# Mutational analysis of a nanobody against a DUF4258 domain-containing protein

The surface covered by the binder, a nanobody, was a face of β-strands and adjoining loops on a DUF4258 domain-containing protein from Hyphomicrobiales. All structures and outcomes below were computed, and none was measured.

Target sequence: MSNIIPMKAPQPKKLSRQEFKNHVLKLLETGQVKVTAHLRRDHPERAISFRQIEMCLEKGTVQTDPFLNAYGNWQGEIYRHMAGQELIVVAALEWEEQVIVITAFEP

Starting binder sequence: QVQLVESGGGLVRTGGSLRLSCAASGSIGSSAFMKWYRQAPGLQREWIATIPPDGTTFYASSVEGRFTGSRENEETVYLYLNNLEPEDTAVYYCEVRLVSTMASYWGQGTQVTVSS

Computed backbone of the complex, before any changes:
């Protein structure tokens, strides 16, 4: 109790939208973002750039309460509208390691 | 499989108002994006509004300030059309985008006709 060296925090059992966003922002600041292979397959005429994904993660809003996905990671949906363009990024948190971008698309 | 039904269209005079409704035929979940479009004869379909799950609505510049979108619940949205002009004459369509599947479903549309 008196002399505590912080251990890496365990993954919480509840996570608010704001807490989810805060963790995304923290990992984004240090470049800890991974885009999955199937997102890369969405093809080229309408390809969503990594920069568009980053802007959505940074400036977008979490749309619904996060939930634990089938892999045990907190998952959320972040939406951004800018100048007639819209983007949804579905992201999961590998807790305190990285943001996994599961998919991104125009709604 | 999701079916959408738009309603509330009709004939109104310039300056009039209408309320359009869009209702899904079953549960679409908490992550559905509901969107409004319109298409005038001979023109391309025009995006009008997006109503995300959190209800914060975004508008095309052509209708901002005159049209208001709202979300009653997960399956039903409205579009309030105010200060209508003849140029607003179109078939108005609702689309739902499901985040989980990335699927898109469209309604059959409702006609809005604005007379001078």
């Amino acid at each position: 109790m008196s002399n505590i060296i912080p251990m890496k925090a365990p993954q919480p059992k509840k996570l608010s939208r704001q807490e989810f966003k805060n963790h995304v922002l923290k990992l984004l600041e240090t470049g800890q973002v991974k885009v999955t292979a199937h997102l890369r397959r969405d093809h080229p005429e309408r390809a969503i750039s990594f920069r568009q994904i980053e802007m959505c993660l940074e400036k977008g809003t979490v749309q619904t309460d996060p939930f634990l996905n089938a892999y045990g990671n907190w998952q959320g949906e972040i939406y951004r509208h800018m100048a007639g363009q819209e983007l949804i990024v579905v992201a999961a948190l590998e807790w305190e390691e990285q943001v996994i971008v599961i998919t991104a698309f125009e709604p | 499989q999701v079916q959408l039904v738009e309603s509330g269209g009709g004939l109104v005079r310039t300056g009039g108002s209408l309320r359009l409704s869009c209702a899904a035929s079953g549960s679409i979940g908490s992550s559905a994006f509901m969107k409004w479009y319109r298409q005038a004869p001979g023109l391309q379909r025009e995006w009008i509004a997006t109503i995300p799950p959190d209800g914060t609505t975004f508008y095309a510049s052509s209708v901002e300030g005159r049209f208001t979108g709202s979300r009653e619940n997960e399956e039903t949205v409205y579009l309030y059309l105010n200060n209508l002009e003849p140029e607003d004459t179109a078939v108005y369509y609702c689309e739902v985008r499901l985040v989980s599947t990335m699927a898109s479903y469209w309604g059959q549309g409702t006609q809005v006709t604005v007379s001078s």

Numbering ran sequentially along each chain, without an antibody scheme. All mutations were in the binder, and each mutant was compared with the parent, the best design up to that point.

## 1. V99I

With V99I included, the binder was predicted to underperform the parent by a wide margin. V99 in CDR3 had packed against target E77, I88 and F105, but the mutant could not be placed reliably. This site may have had little room for an extra methylene group.

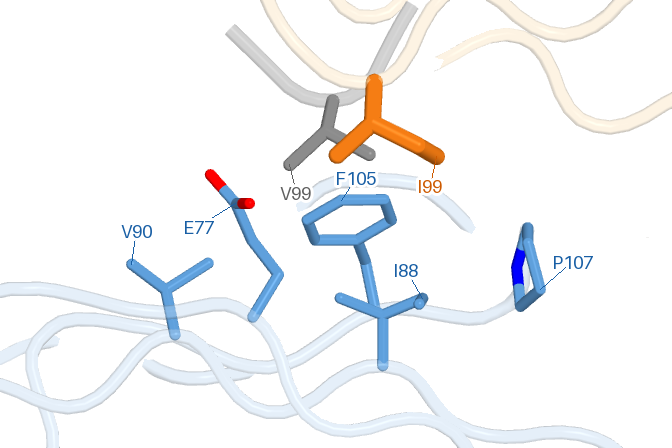
V99I near target E77, I88 and F105, with the old side chain gray, the new one orange and target residues blue. The close-ups each come from a single predicted structure, whose polar contacts are dashed; the description keeps to bonds found in a majority of the models.

## 2. S30T, T50S, P53G

With S30T, T50S and P53G, the binder's predicted hold loosened greatly, leaving no dependable pose. S30 had only grazed target T64, T50 had hydrogen-bonded and packed with target E86, and P53 had rested on target Q63 and T64. Lost packing and a more flexible CDR2 were plausible causes, though neither was isolated.

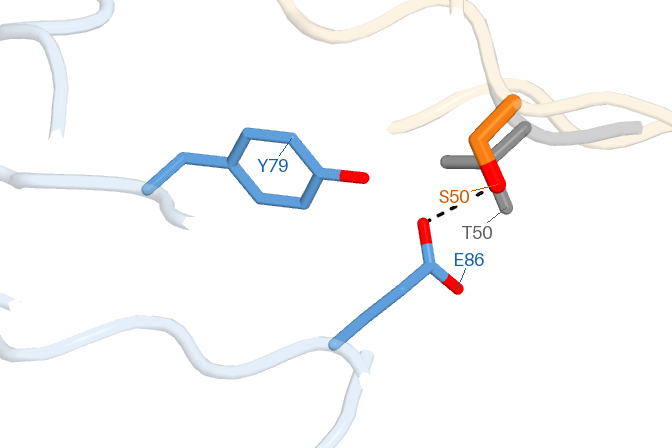
T50S beside target Y79 and E86.

## 3. T50Q, P53K, R97A

The T50Q, P53K, R97A mutant was likely much looser than the parent, and its position was uncertain. Long side chains replaced the compact T50 and P53. In CDR3, alanine removed an arginine that had packed on target F105 and P107 and hydrogen-bonded to the target's E106 backbone. Any of these could have been responsible.

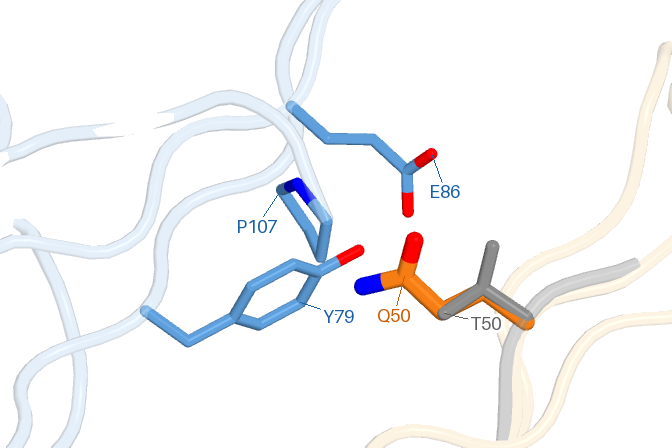
T50Q, overlaid on the parent's pose, with target Y79, E86 and P107.

## 4. F58W

The F58W change was predicted to help binding. Both aromatics packed on target Y79 and H81 from CDR2, so the larger indole probably covered the same rings more fully. This mutant became the parent.

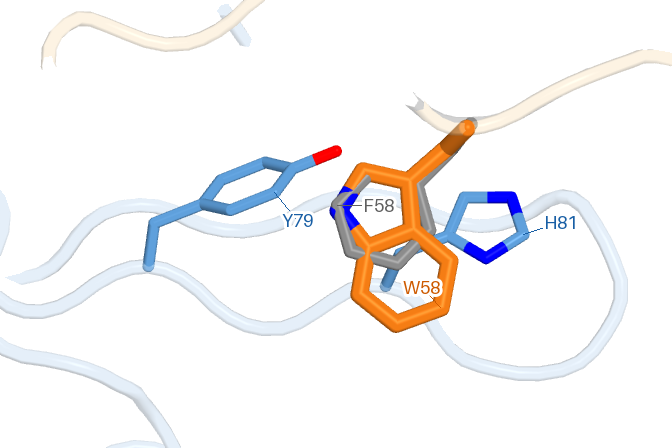
F58W beside target Y79 and H81.

## 5. S31V, F33Y, K35T

S31V, F33Y and K35T together were expected to bind far more loosely, and no credible complex emerged. In CDR1, S31 had hydrogen-bonded to target E77, and F33 had packed on target Q63, Y79, I88 and P107. K35 had formed a salt bridge with target E86 and a hydrogen bond to the P107 backbone. Valine and threonine could not supply that hydroxyl and charge, but individual effects were unresolved.

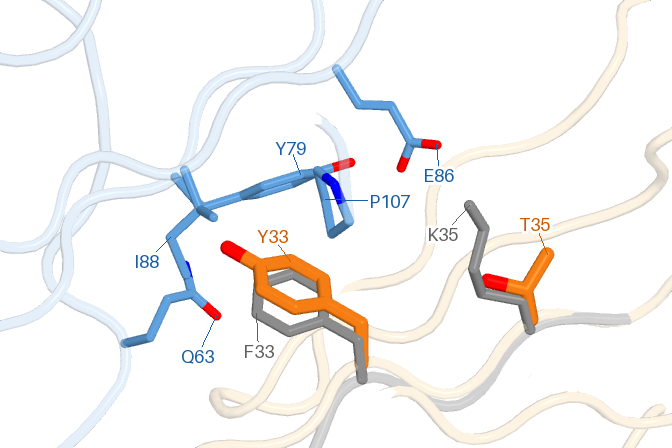
F33Y and K35T, overlaid on the parent's pose, with target Q63, Y79, E86, I88 and P107.

## 6. D54L

Carrying D54L, the binder was predicted to fall far short of the parent and had no well-defined pose. D54 in CDR2 had packed on target Q63 and hydrogen-bonded to it, including through the backbone. Leucine has no polar side-chain atoms, which suggested that this site needed more than packing.

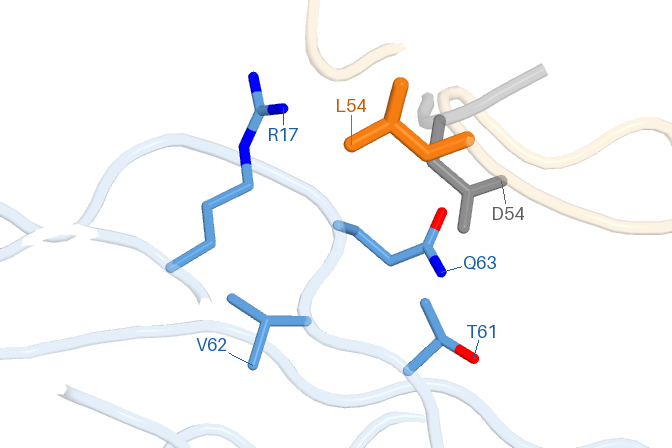
D54L near target R17, T61, V62 and Q63.

## 7. P53I

With P53I, the modelled grip on the target slackened sharply, and the binder's placement became unreliable. P53 had packed on target Q63 and T64. Isoleucine is also nonpolar, so the loss more likely reflected proline's compact shape or its restraint of the CDR2 backbone.

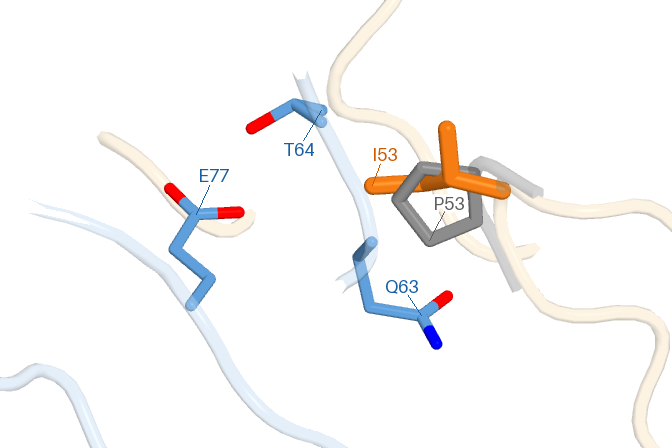
P53I near target Q63, T64 and E77.

## 8. V99P

V99P gave a binder predicted to be much weaker than the parent, without a convincing pose. Proline may have distorted CDR3 or fitted poorly against target E77, I88 and F105. Together with V99I, this suggested a need for valine's particular shape.

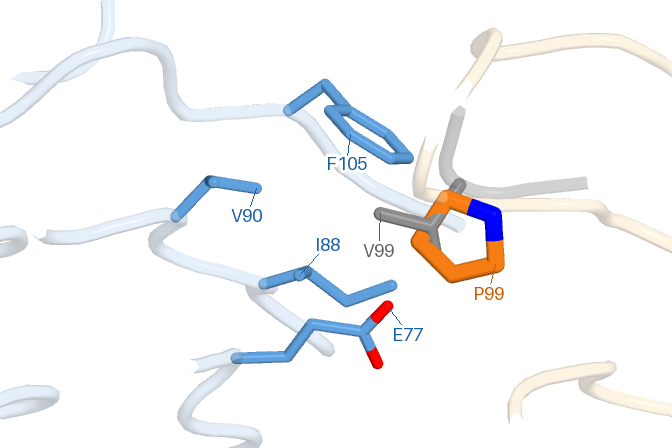
V99P near target E77, I88, V90 and F105.

## 9. T56S, Y59L, M102R

Combining T56S, Y59L and M102R improved predicted binding. Positions 56 and 59 in CDR2 made no stable target contact before or after. In CDR3, R102 kept methionine's packing on target F105 and added a hydrogen bond to target T103, while binder F33 lost contact with target Q63. Arginine's long stem and polar tip offered a plausible explanation, although M102R was not tested alone. All three mutations were carried forward.

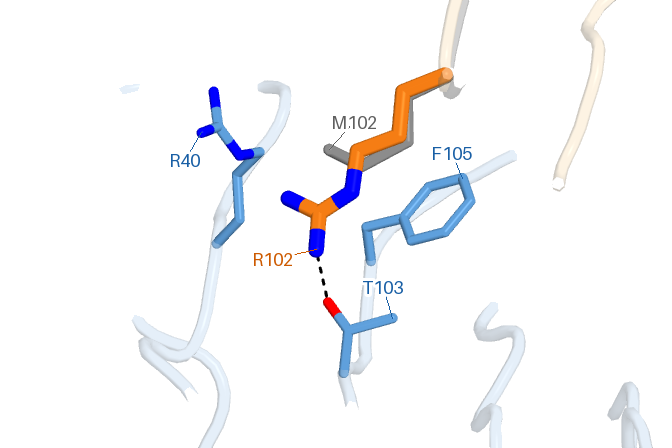
M102R near target R40, T103 and F105.

## 10. P52V, P53L, D54Y

P52V, P53L and D54Y were together predicted to bind far less tightly, and the complex was left unresolved. P52 had packed on target Y79, while P53 and D54 had engaged target Q63. Replacing both prolines and the aspartate probably disrupted this stretch of CDR2.

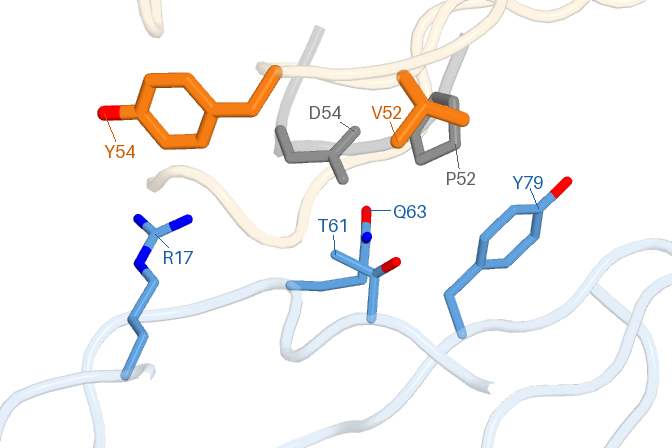
D54Y and P52V with target R17, T61, Q63 and Y79.

## 11. S31T, D54A, R97Y

With S31T, D54A and R97Y present, the binder was expected to trail the parent badly, and no pose could be trusted. The original residues had hydrogen-bonded to target E77, Q63 and the E106 backbone, respectively. Alanine, like leucine earlier, removed the carboxylate at position 54, but its share of the loss was unknown.

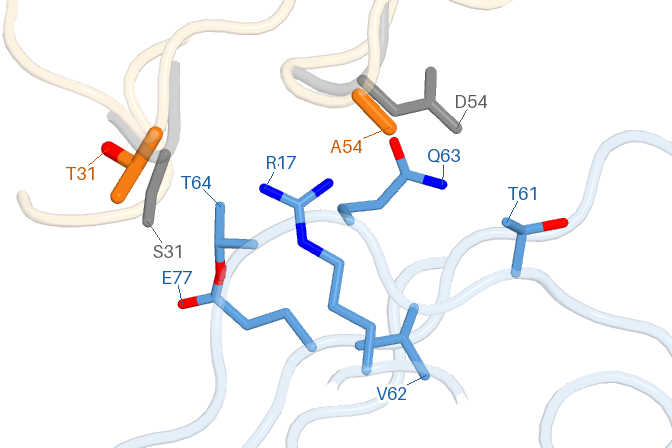
D54A and S31T near target R17, Q63, T64 and E77.

## 12. L98I

With L98I, the predicted hold on the target loosened. Neither side chain made lasting target contact from CDR3, and binder F33 regained its packing on target Q63. The contacts did not explain the decline.

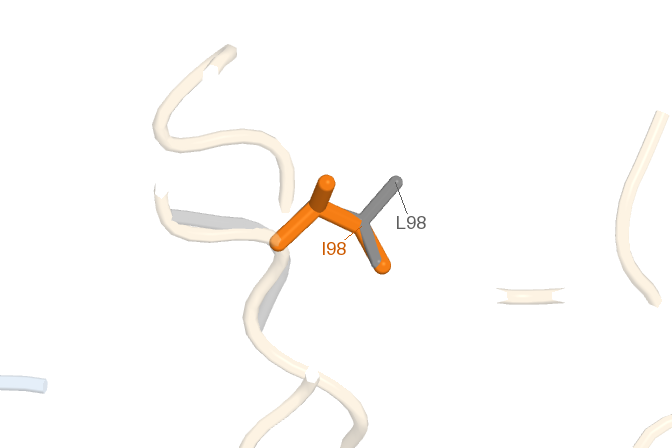
L98I, with no target residue close enough to be drawn.

## 13. R97F, V99I, R102M

The R97F, V99I, R102M mutant was predicted to be much looser than the parent. F97 still packed on target F105 and P107 but lost the bond to the E106 backbone. I99 kept target E77 and exchanged F105 for I88, while M102 kept target F105 but lost the bond to T103. The bond from binder S31 to target E77 also disappeared. New packing by binder F33, W47 and P52 apparently did not compensate.

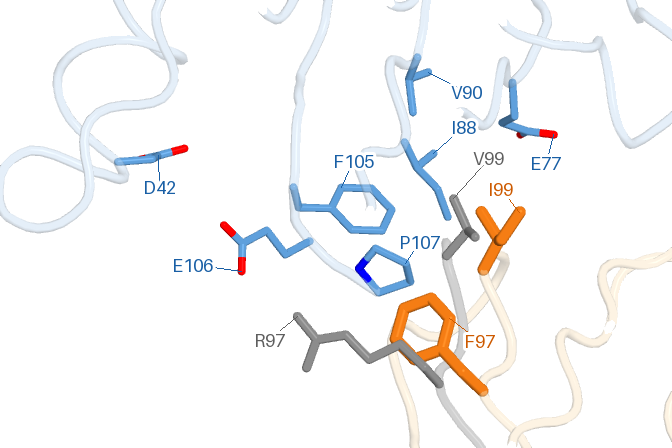
R97F and V99I near target E77, I88, F105, E106 and P107.

## 14. R97Y

The R97Y change alone severely hurt computed binding. Tyrosine preserved packing on target F105 and P107 but not the hydrogen bond to the E106 backbone. Binder S31 lost its bond to target E77, and binder F33 and K35 no longer packed on target P107, although F33 regained target Q63. Arginine's reach and polar tip therefore seemed to help seat the wider interface.

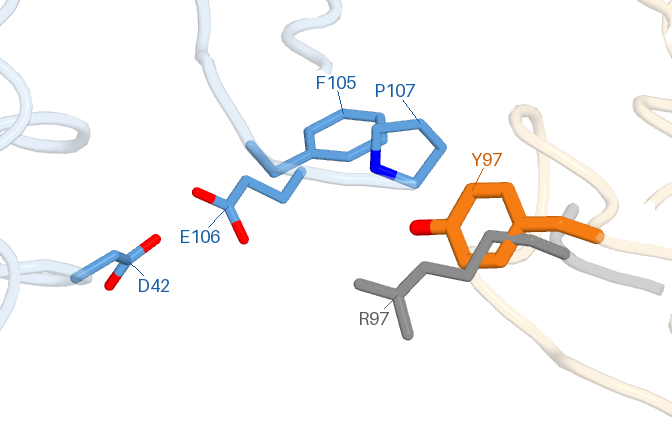
R97Y near target D42, F105, E106 and P107.

## 15. S31N, W58D, V99I

S31N, W58D and V99I yielded a binder that was probably far weaker than the parent. N31 hydrogen-bonded to target T64 instead of E77. D58 hydrogen-bonded to target Y79 and H81 but no longer packed on Y79. I99 added contact with target I88, while binder R97 lost target F105. The new bonds may not have replaced the aromatic packing, but V99I, already unfavorable alone, confounded that reading.

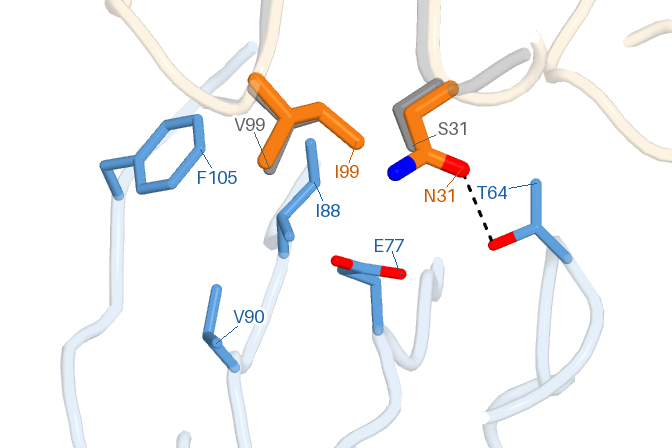
V99I and S31N near target T64, E77, I88 and F105.

## 16. A32N

With A32N included, the binder was predicted to outbind the parent. Neither residue at this CDR1 position touched the target consistently, so the contacts left the gain unexplained. An indirect effect on the loop carrying binder S31 and F33 was possible. The mutation was retained.

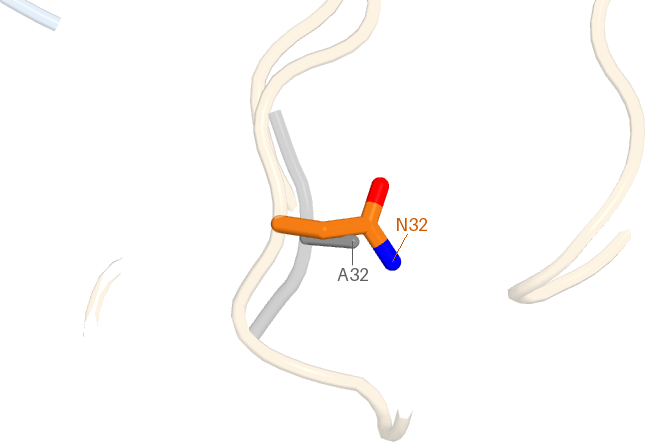
A32N, with no target residue near enough to be shown.

## 17. S30D, F33L, P52D

With S30D, F33L and P52D, the modelled hold weakened drastically, and the binder could not be located with confidence. S30 had merely brushed target T64, whereas F33 had packed on target Y79, I88 and P107, and P52 on Y79. A smaller side chain at 33 and a charge at 52 may both have suited this largely nonpolar patch poorly.

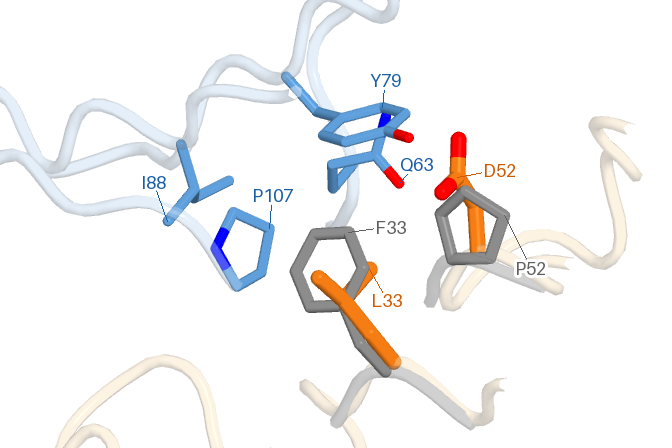
F33L and P52D, overlaid on the parent's pose, with target Q63, Y79, I88 and P107.

## Final design and target preferences

The best design was mutant 16, which carried A32N, T56S, F58W, Y59L and M102R. It was predicted to bind far better than the starting design, with a confidently modelled interface.

Final binder sequence: QVQLVESGGGLVRTGGSLRLSCAASGSIGSSNFMKWYRQAPGLQREWIATIPPDGSTWLASSVEGRFTGSRENEETVYLYLNNLEPEDTAVYYCEVRLVSTRASYWGQGTQVTVSS

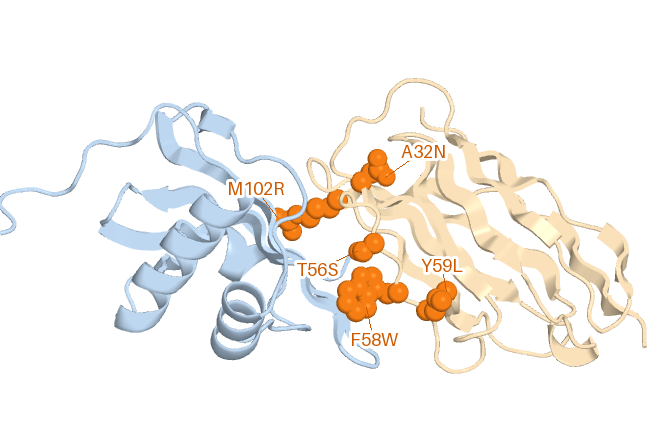
The final complex, with the target pale blue, the binder pale orange and side chains that differ from the start as orange spheres.

The predictions favored aromatic and compact nonpolar side chains on the target's strands. Binder F33 covered target Y79, I88 and P107, W58 met Y79 and H81, framework W47 met H81, and V99 fitted against E77 and F105. Binder prolines 52 and 53 rested on target Y79 and Q63.

Around this packing, the favored design supplied matched polar partners: binder S31 for target E77, K35 and T50 for E86, D54 for Q63, and R97 for the E106 backbone. In the final model, binder R102 packed on target F105, hydrogen-bonded to H43 and T103, and formed a salt bridge with D42.

Single mutations gave the clearest evidence. They favored tryptophan at 58 and asparagine at 32, and argued against isoleucine at 53, 98 or 99, proline at 99, leucine at 54 and tyrosine at 97. Overall, the predictions favored keeping the compact residues and hydrogen-bonding side chains in place, and avoiding the exchange of a polar contact for hydrophobic bulk.